# Substitutions in an antibody Fv against the sulfur carrier protein ThiS

The starting design was an antibody Fv modelled against ThiS, a sulfur carrier protein from Desulfobulbaceae.

Target: MEIRLNGESRFIDKVTKMSVAGLLEMEQVASPEMVAVQLNGEIVDRSTYHNTMIVDRNEVDFLYFMAGG

Starting design: VH: QLQLQESGPGLVKPSETLTLTCTVSGGSVSNTRYTWVWIRQPPGKGLEWIGHILSPSFTNYNPSLKSRVTVSVDTSKNQFSLKLNSVAATDTALYYCARTRWSYDGKVDAIWGQGTLVTVSS VL: QSALTQPASVSGSPGQSITISCTGTSSDVRNFEYVSWYQQHPGKAPELMIYKGKPVRSGVSDRFSGSKSGNTASLTISGLQAEDEADYYCSSLGSDFVAVFGGGTKLTVL

A model of the two together, with the target as the first chain:
């Protein structure tokens, strides 16, 4: 499948869907608790990361906030 | 050119509610790739982060202020606001609004307003 | 509440290098990868200078750099100049998405 990840195209081979938790692991996010995940403009509740599915053409943003952020 | 301008009262009495507004020009407060932030600095002292808003369902606040603070967005006016209840003399500070941009690939930006002084005094 | 400790002041002579430390608790160790540094001249708003050890834009001199080791992030200014005299703040984000500033460091150029 192909998604927009942080504003850029990202191709994920051999899958048609992936959980938010799965994407964080695949992208090797070192501190996933430091990231807010936005899926199609909506913040995903962390308690639902394993149950929230990303599909083809979805837009995903990993939001790292700086100080002052 | 993005600009942020704080506005609100310069003087507030103790126990009253402080409301400040940040007007955004040259950009949209509705852009979900930005976080809209309030920071304050007491005269001659350091920076204190107050809180921020990304969306109506995503707000976070300094734990020391959390019981008294609300940050909100008005998309029709292209503004975001700070409400601080039950002010005391220790809330006297220069208040800044800011916009922060985040990217997973490490590109960042932070644009600050010029600040507005709020004095809490009888 | 500040979880980040900075020295209150540092000083150096023109042309020297100086380092400003920013130390968190052991529980904040994860945050130091994303430490940012702000410069504030008197009467002006703070300006973001350094993120993840690098200048954030071409207008920030490459004399400024950041590093980390354990619980400590450091800002290094090489080739110290009079215009570098300012207050400097580190900042990081907690896992609850609460940001904190360090207490600030006044840099004096003698």
């Amino acid at each position: 499948m192909e998604i927009r990840l942080n504003g850029e195209s990202r191709f994920i081979d051999k899958v048609t869907k992936m959980s938010v938790a799965g994407l964080l692991e695949m992208e090797q996010v070192a501190s996933p608790e430091m990231v807010a995940v936005q899926l199609n403009g909506e913040i995903v509740d962390r308690s639902t990361y394993h149950n929230t599915m990303i599909v083809d053409r979805n837009e995903v943003d990993f939001l790292y906030f700086m100080a002052g952020g | 050119q993005l600009q942020l301008q704080e506005s609100g009262p310069g003087l507030v009495k103790p126990s009253e509610t402080l409301t400040l507004t940040c007007t955004v020009s040259g950009g949209s407060v509705s852009n979900t790739r930005y976080t809209w932030v309030w920071i304050r600095q007491p005269p001659g002292k350091g920076l204190e982060w107050i809180g921020h808003i990304l969306s109506p369902s995503f707000t976070n606040y300094n734990p020391s202020l959390k019981s008294r603070v609300t940050v909100s967005v008005d998309t029709s006016k292209n503004q975001f606001s700070l409400k601080l209840n039950s002010v005391a003399a220790t809330d006297t500070a220069l208040y800044y609004c800011a916009r922060t941009r985040w990217s997973y690939d490490g590109k960042v930006d932070a644009i600050w307003g010029q600040g507005t002084l709020v004095t809490v005094s009888s | 509440q500040s979880a980040l400790t900075q020295p209150a002041s540092v000083s150096g002579s023109p042309g020297q290098s100086i380092t400003i430390s920013c130390t968190g608790t052991s529980s904040d160790v994860r945050n130091f990868e994303y430490v940012s540094w702000y410069q504030q001249h008197p009467g002006k708003a703070p300006e973001l200078m350094i993120y993840k050890g690098k200048p954030v834009r071409s207008g920030v001199s490459d004399r400024f750099s950041g590093s980390k080791s354990g619980n400590t992030a450091s800002l290094t200014i090489s080739g110290l100049q009079a215009e570098d005299e300012a207050d400097y703040y580190c900042s990081s984000l907690g896992s609850d998405f609460v940001a904190v500033f360090g207490g600030g460091t006044k840099l004096t150029v003698l």

All structures and binding outcomes here were computed predictions, not measurements. Numbering is sequential along each chain; binder residues carry VH or VL, and unlabelled residues are the target's.

The Fv gripped the target's C-terminal tail, Tyr64 to Gly69, between its two domains, with side chains from both surrounding Phe65 and Met66. Alongside, CDR-H2 and CDR-L3 covered a hydrophobic patch of Met34, Val35, Ala36 and Ile43. Each variant was made on the current lead, initially this design.

## 1. VL tyrosine 34 to tryptophan

VL Tyr34, in CDR-L1, only grazed Tyr64. With tryptophan there, the predicted hold on the target was about unchanged, and the substitution was not kept. The larger ring did rest against Tyr64, but that contact apparently added little.

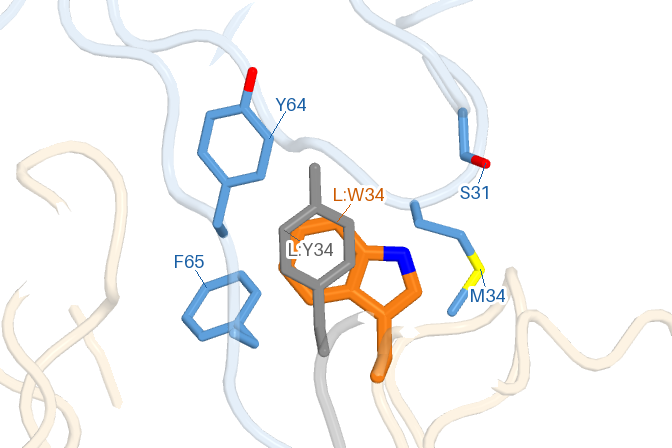
VL tyrosine 34 (gray) to tryptophan (orange), with target Ser31, Met34, Tyr64 and Phe65 in blue. The close-ups each come from a single predicted structure, whose polar contacts are dashed; the text goes by what most predictions agree on, which may be fewer bonds.

## 2. VH tryptophan 102 to valine

VH Trp102, in CDR-H3, lay across Leu63, Tyr64 and Phe65. Predicted binding improved with valine, and this variant became the current lead.

Valine touched Tyr64 and Met66, and the tail changed partners: the Ala67 backbone hydrogen-bonded to VH Trp49 instead of VL Tyr38, while Gly69 lost its bond to VH His52 and met VH Ala110. Removing the bulky indole may have let the tail settle more comfortably.

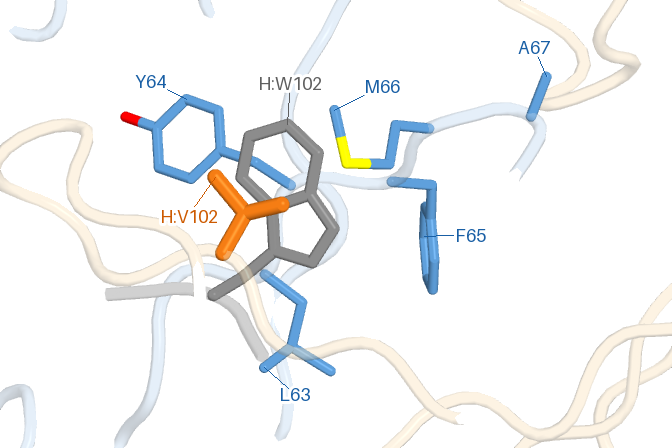
VH tryptophan 102 to valine, with target Leu63 through Ala67.

## 3. VH leucine 54 to phenylalanine

VH Leu54, in CDR-H2, rested on Ile43. The computed consequence of phenylalanine was a loss in binding, so leucine stayed. The ring additionally reached Gln38, Leu63 and Phe65, but the backbone hydrogen bond from VH Thr32 to Gln38 disappeared, perhaps crowded out.

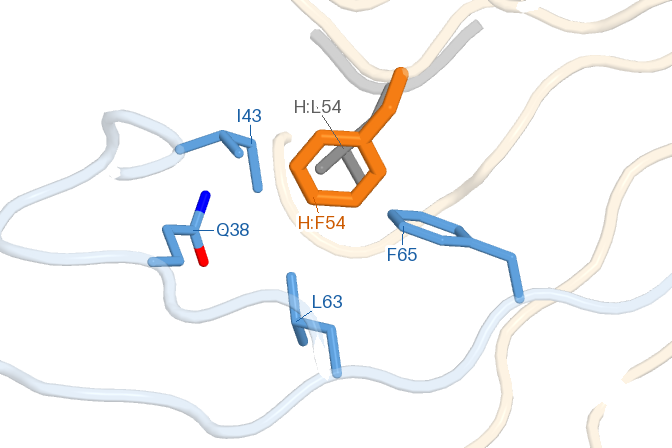
VH leucine 54 to phenylalanine, with target Gln38, Ile43, Leu63 and Phe65.

## 4. VL alanine 99 to serine

VL Ala99, in CDR-L3, sat against Ala67. Serine was predicted to be an improvement and was carried forward.

It kept that contact and added a hydrogen bond to the Gly68 backbone, while VH Trp49 moved its own bond from Ala67 to Gly68. Glycine leaves its backbone accessible, which probably made a small hydroxyl a good partner.

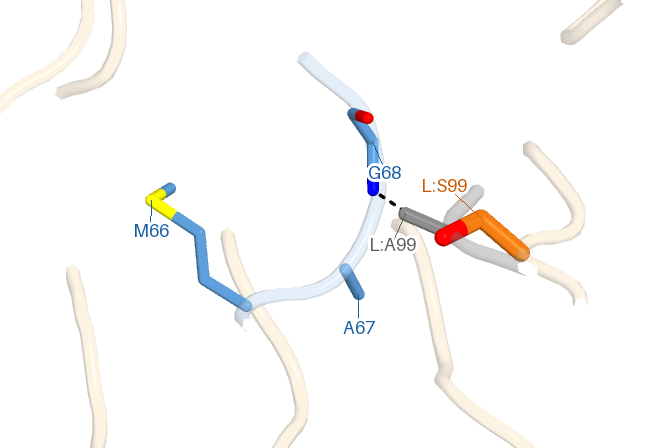
VL alanine 99 to serine, with target Met66, Ala67 and Gly68.

## 5. VH arginine 33 to asparagine

VH Arg33, in CDR-H1, formed salt bridges with Glu59 and Asp61. Asparagine left modelled binding on par with the current lead and was not adopted. It made no steady target contact, suggesting that the salt bridges contributed little, as often happens when water competes for charged groups.

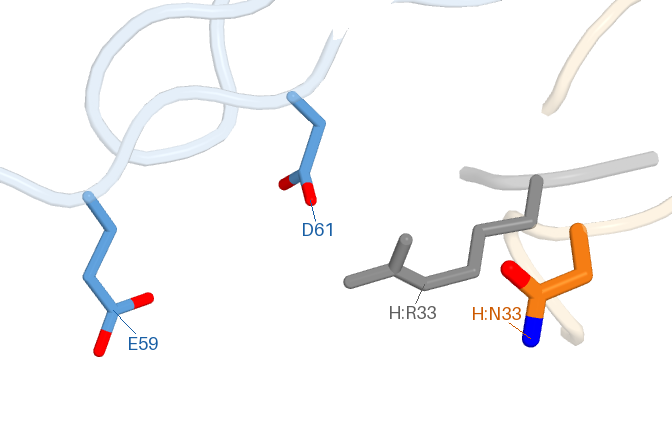
VH arginine 33 to asparagine, with target Glu59 and Asp61.

## 6. VL asparagine 31 to glycine

VL Asn31, in CDR-L1, brushed Ser31 and Met34. Glycine was predicted to preserve affinity, and the current lead stood. No lasting contact remained at this position, so the asparagine had probably been contributing little.

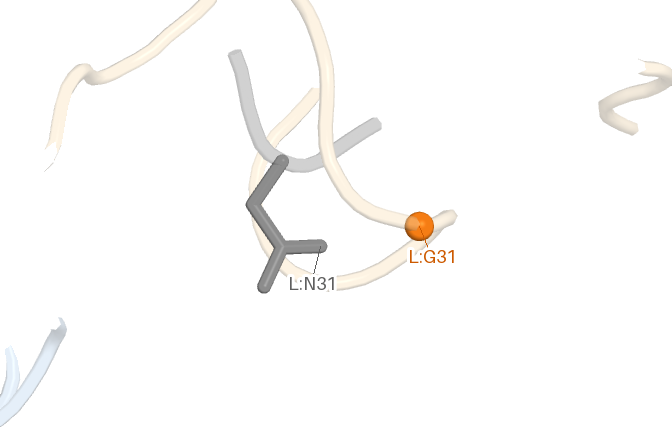
VL asparagine 31 to glycine, with the old binder superposed on the new pose and no target residue near enough to draw.

## 7. VL leucine 93 to methionine

VL Leu93, in CDR-L3, nestled among Met34, Phe65 and Ala67. In the methionine variant, the computed hold was much the same, and leucine was retained. Methionine lost Met34 but kept the other two, so a similarly sized hydrophobic chain seemed sufficient.

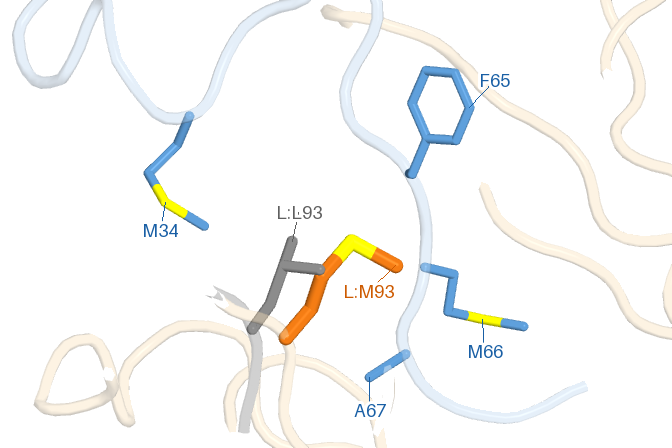
VL leucine 93 to methionine, with target Met34, Phe65, Met66 and Ala67.

## 8. VH phenylalanine 58 to isoleucine

VH Phe58, in CDR-H2, pressed against Ile43 and Phe65. Predicted binding fell sharply with isoleucine, which was discarded.

Isoleucine still touched both residues, but VH Leu54 lost Ile43, VH Val102 lost Phe65, and VL Ser95 lost its backbone hydrogen bond to Arg46. A broad aromatic face may have seated the target in a way that a branched chain could not.

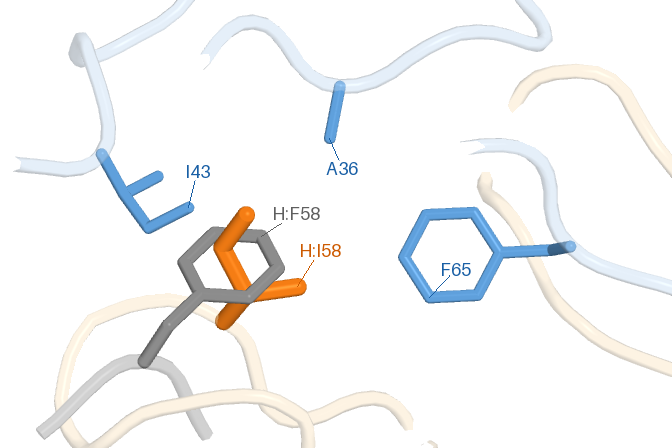
VH phenylalanine 58 to isoleucine, with target Ala36, Ile43 and Phe65.

## 9. VL phenylalanine 97 to methionine

VL Phe97, in CDR-L3, covered Met34, Val35, Ala36 and Phe65. Methionine brought a predicted loss in binding and was dropped. It reached only Met34 and Phe65, and the bond from VL Ser95 to Arg46 was lost. The narrower chain presumably could not span the patch.

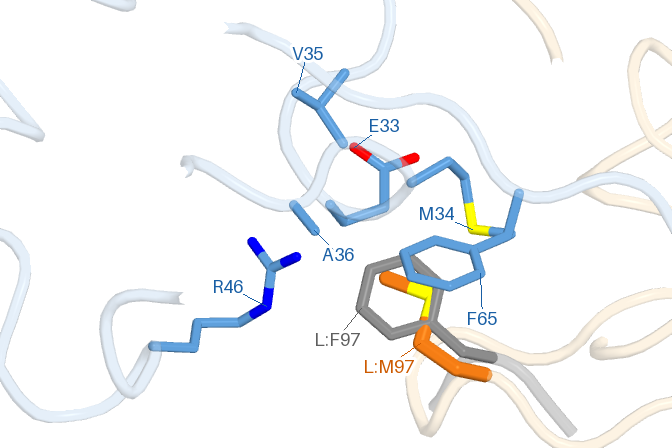
VL phenylalanine 97 to methionine, with target Glu33 through Ala36, Arg46 and Phe65.

## 10. VH threonine 32 to leucine

VH Thr32, in CDR-H1, made a backbone hydrogen bond to Gln38. Leucine was a predicted setback, so threonine remained. Leucine merely skimmed Gln38 and Leu63, and that bond vanished, as did the one from VL Ser95 to Arg46. The larger side chain may have shifted the loop against the target.

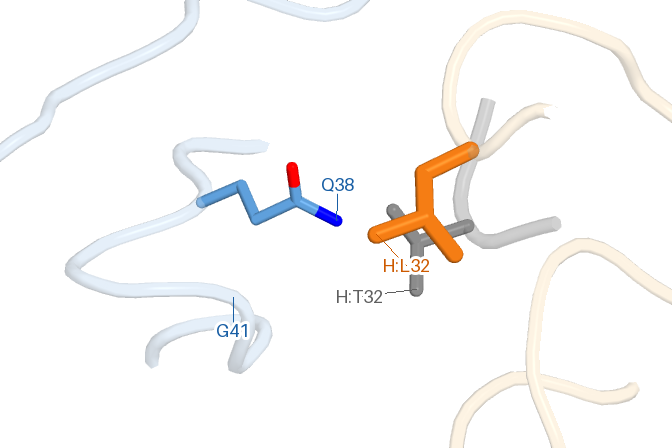
VH threonine 32 to leucine, with target Gln38 and Gly41.

## 11. VL leucine 93 to tryptophan

VL Leu93 contacted Met34, Phe65 and Ala67. Tryptophan made modelled binding inferior to that of the current lead and was not kept.

It retained those contacts and added Met66, but the bonds from VH Trp49 to Gly68 and VH Trp112 to Gly69 gave way to others at Gly69. Its bulk probably nudged the tail into a poorer position.

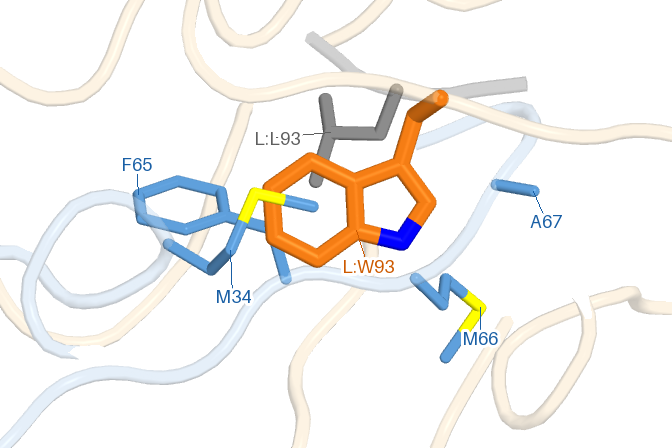
VL leucine 93 to tryptophan, with target Met34, Phe65, Met66 and Ala67.

## 12. VH phenylalanine 58 to tryptophan

VH Phe58 lay against Ile43 and Phe65. The tryptophan variant was predicted to enhance affinity and became the current lead.

The indole kept both contacts and extended to Ala36, probably covering the hydrophobic patch more fully. Elsewhere, VH Tyr104 gained a hydrogen bond to Asp61, while VH Thr35 left Phe65.

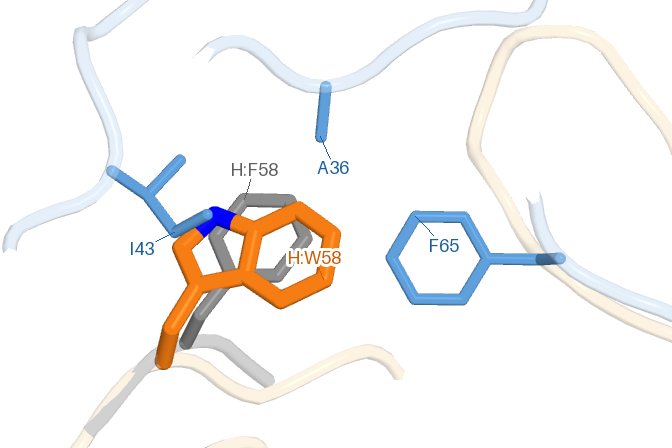
VH phenylalanine 58 to tryptophan, with target Ala36, Ile43 and Phe65.

## 13. VL phenylalanine 97 to valine

VL Phe97 bridged Met34, Val35, Ala36 and Phe65. In the valine variant, the predicted hold was far weaker, and phenylalanine stayed.

Like methionine, valine lost Val35 and Ala36. The bonds from VH Trp49 to Gly68 and VH Tyr104 to Asp61 also went, suggesting that so short a side chain unsettled the wider interface.

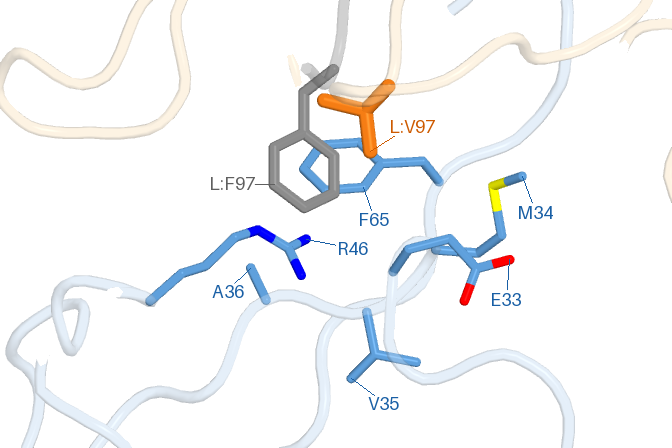
VL phenylalanine 97 to valine, with target Glu33 through Ala36, Arg46 and Phe65.

## 14. VL leucine 93 to glutamine

VL Leu93 still sat among Met34, Phe65 and Ala67. Computed binding was reduced with glutamine, which was set aside.

The amide hydrogen-bonded to the Met34 and Phe65 backbones but packed only against Phe65, and VH Trp49 slipped from Gly68 to Ala67. The new bonds presumably did not repay the cost of placing a polar group in hydrophobic surroundings.

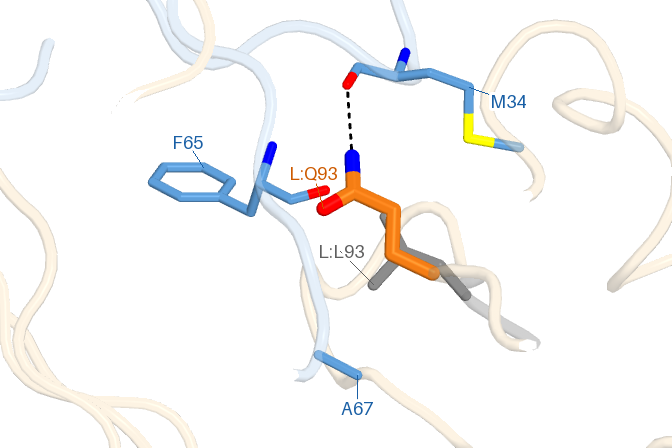
VL leucine 93 to glutamine, with target Met34, Phe65 and Ala67.

## 15. VL serine 99 to threonine

VL Ser99 touched Ala67 and hydrogen-bonded to the Gly68 backbone. Threonine was predicted to be a setback, so serine remained.

Threonine kept both interactions and also pressed on Gly68, but VH Trp49 lost its bond there, VH Thr32 lost its bond to Gln38, and VH Trp58 left Ala36. The extra methyl may have crowded the tail.

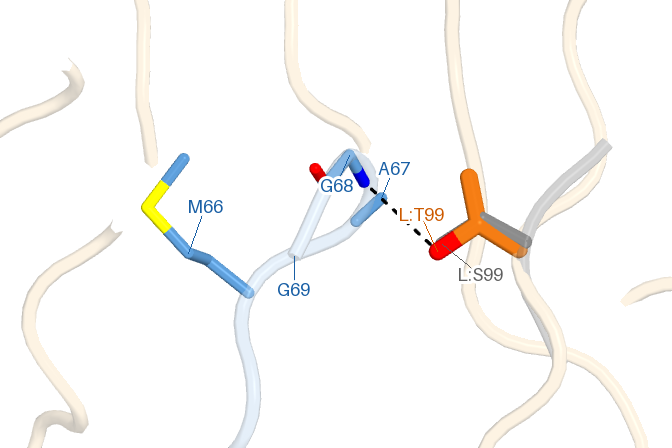
VL serine 99 to threonine, with target Met66 through Gly69.

## 16. VH tryptophan 58 to valine

VH Trp58 spanned Ala36, Ile43 and Phe65. Valine left predicted binding far inferior to that of the current lead and was not adopted. It reached only Ile43, consistent with this site needing a large, flat ring.

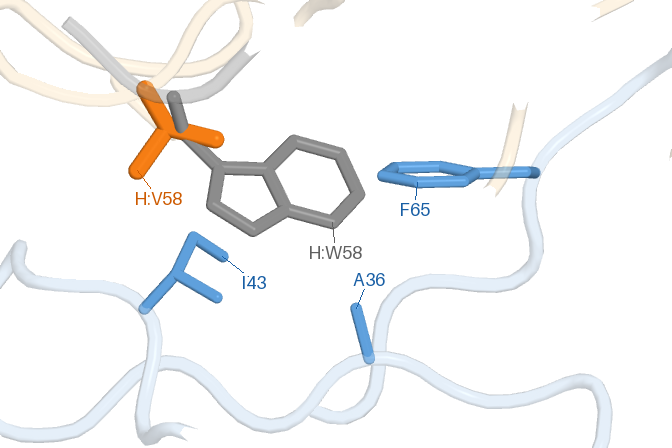
VH tryptophan 58 to valine, with target Ala36, Ile43 and Phe65.

## The final design and what ThiS wants

The best design combined VH tryptophan 102 to valine, VL alanine 99 to serine and VH phenylalanine 58 to tryptophan. It was predicted to bind far better than the start, with moderate confidence in the modelled interface.

Final design: VH: QLQLQESGPGLVKPSETLTLTCTVSGGSVSNTRYTWVWIRQPPGKGLEWIGHILSPSWTNYNPSLKSRVTVSVDTSKNQFSLKLNSVAATDTALYYCARTRVSYDGKVDAIWGQGTLVTVSS VL: QSALTQPASVSGSPGQSITISCTGTSSDVRNFEYVSWYQQHPGKAPELMIYKGKPVRSGVSDRFSGSKSGNTASLTISGLQAEDEADYYCSSLGSDFVSVFGGGTKLTVL

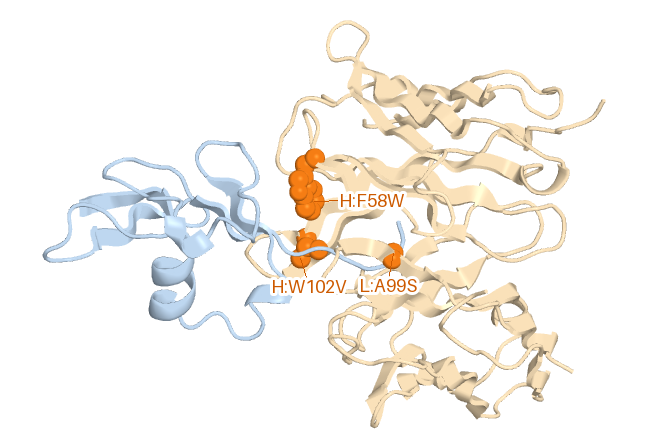
The final complex, with the target pale blue, the binder pale orange and the substituted side chains as orange spheres.

The predictions favored aromatic cover over Phe65 and the patch around Ala36: tryptophan ahead of phenylalanine at VH 58, and phenylalanine at VL 97. Along the tail they favored modest side chains, with valine at VH 102, leucine or methionine at VL 93, and serine at VL 99 to meet the Gly68 backbone. VH 33, VL 31 and VL 34 tolerated the substitutions tried.

They disfavored nonaromatic replacements at VH 58 and VL 97, especially short branched ones, as well as a polar amide at VL 93. Added bulk also fared poorly at VH 32, VH 54 and VL 93, and beyond serine at VL 99, where new contacts came with the loss of existing hydrogen bonds to Gln38 or the terminal glycines.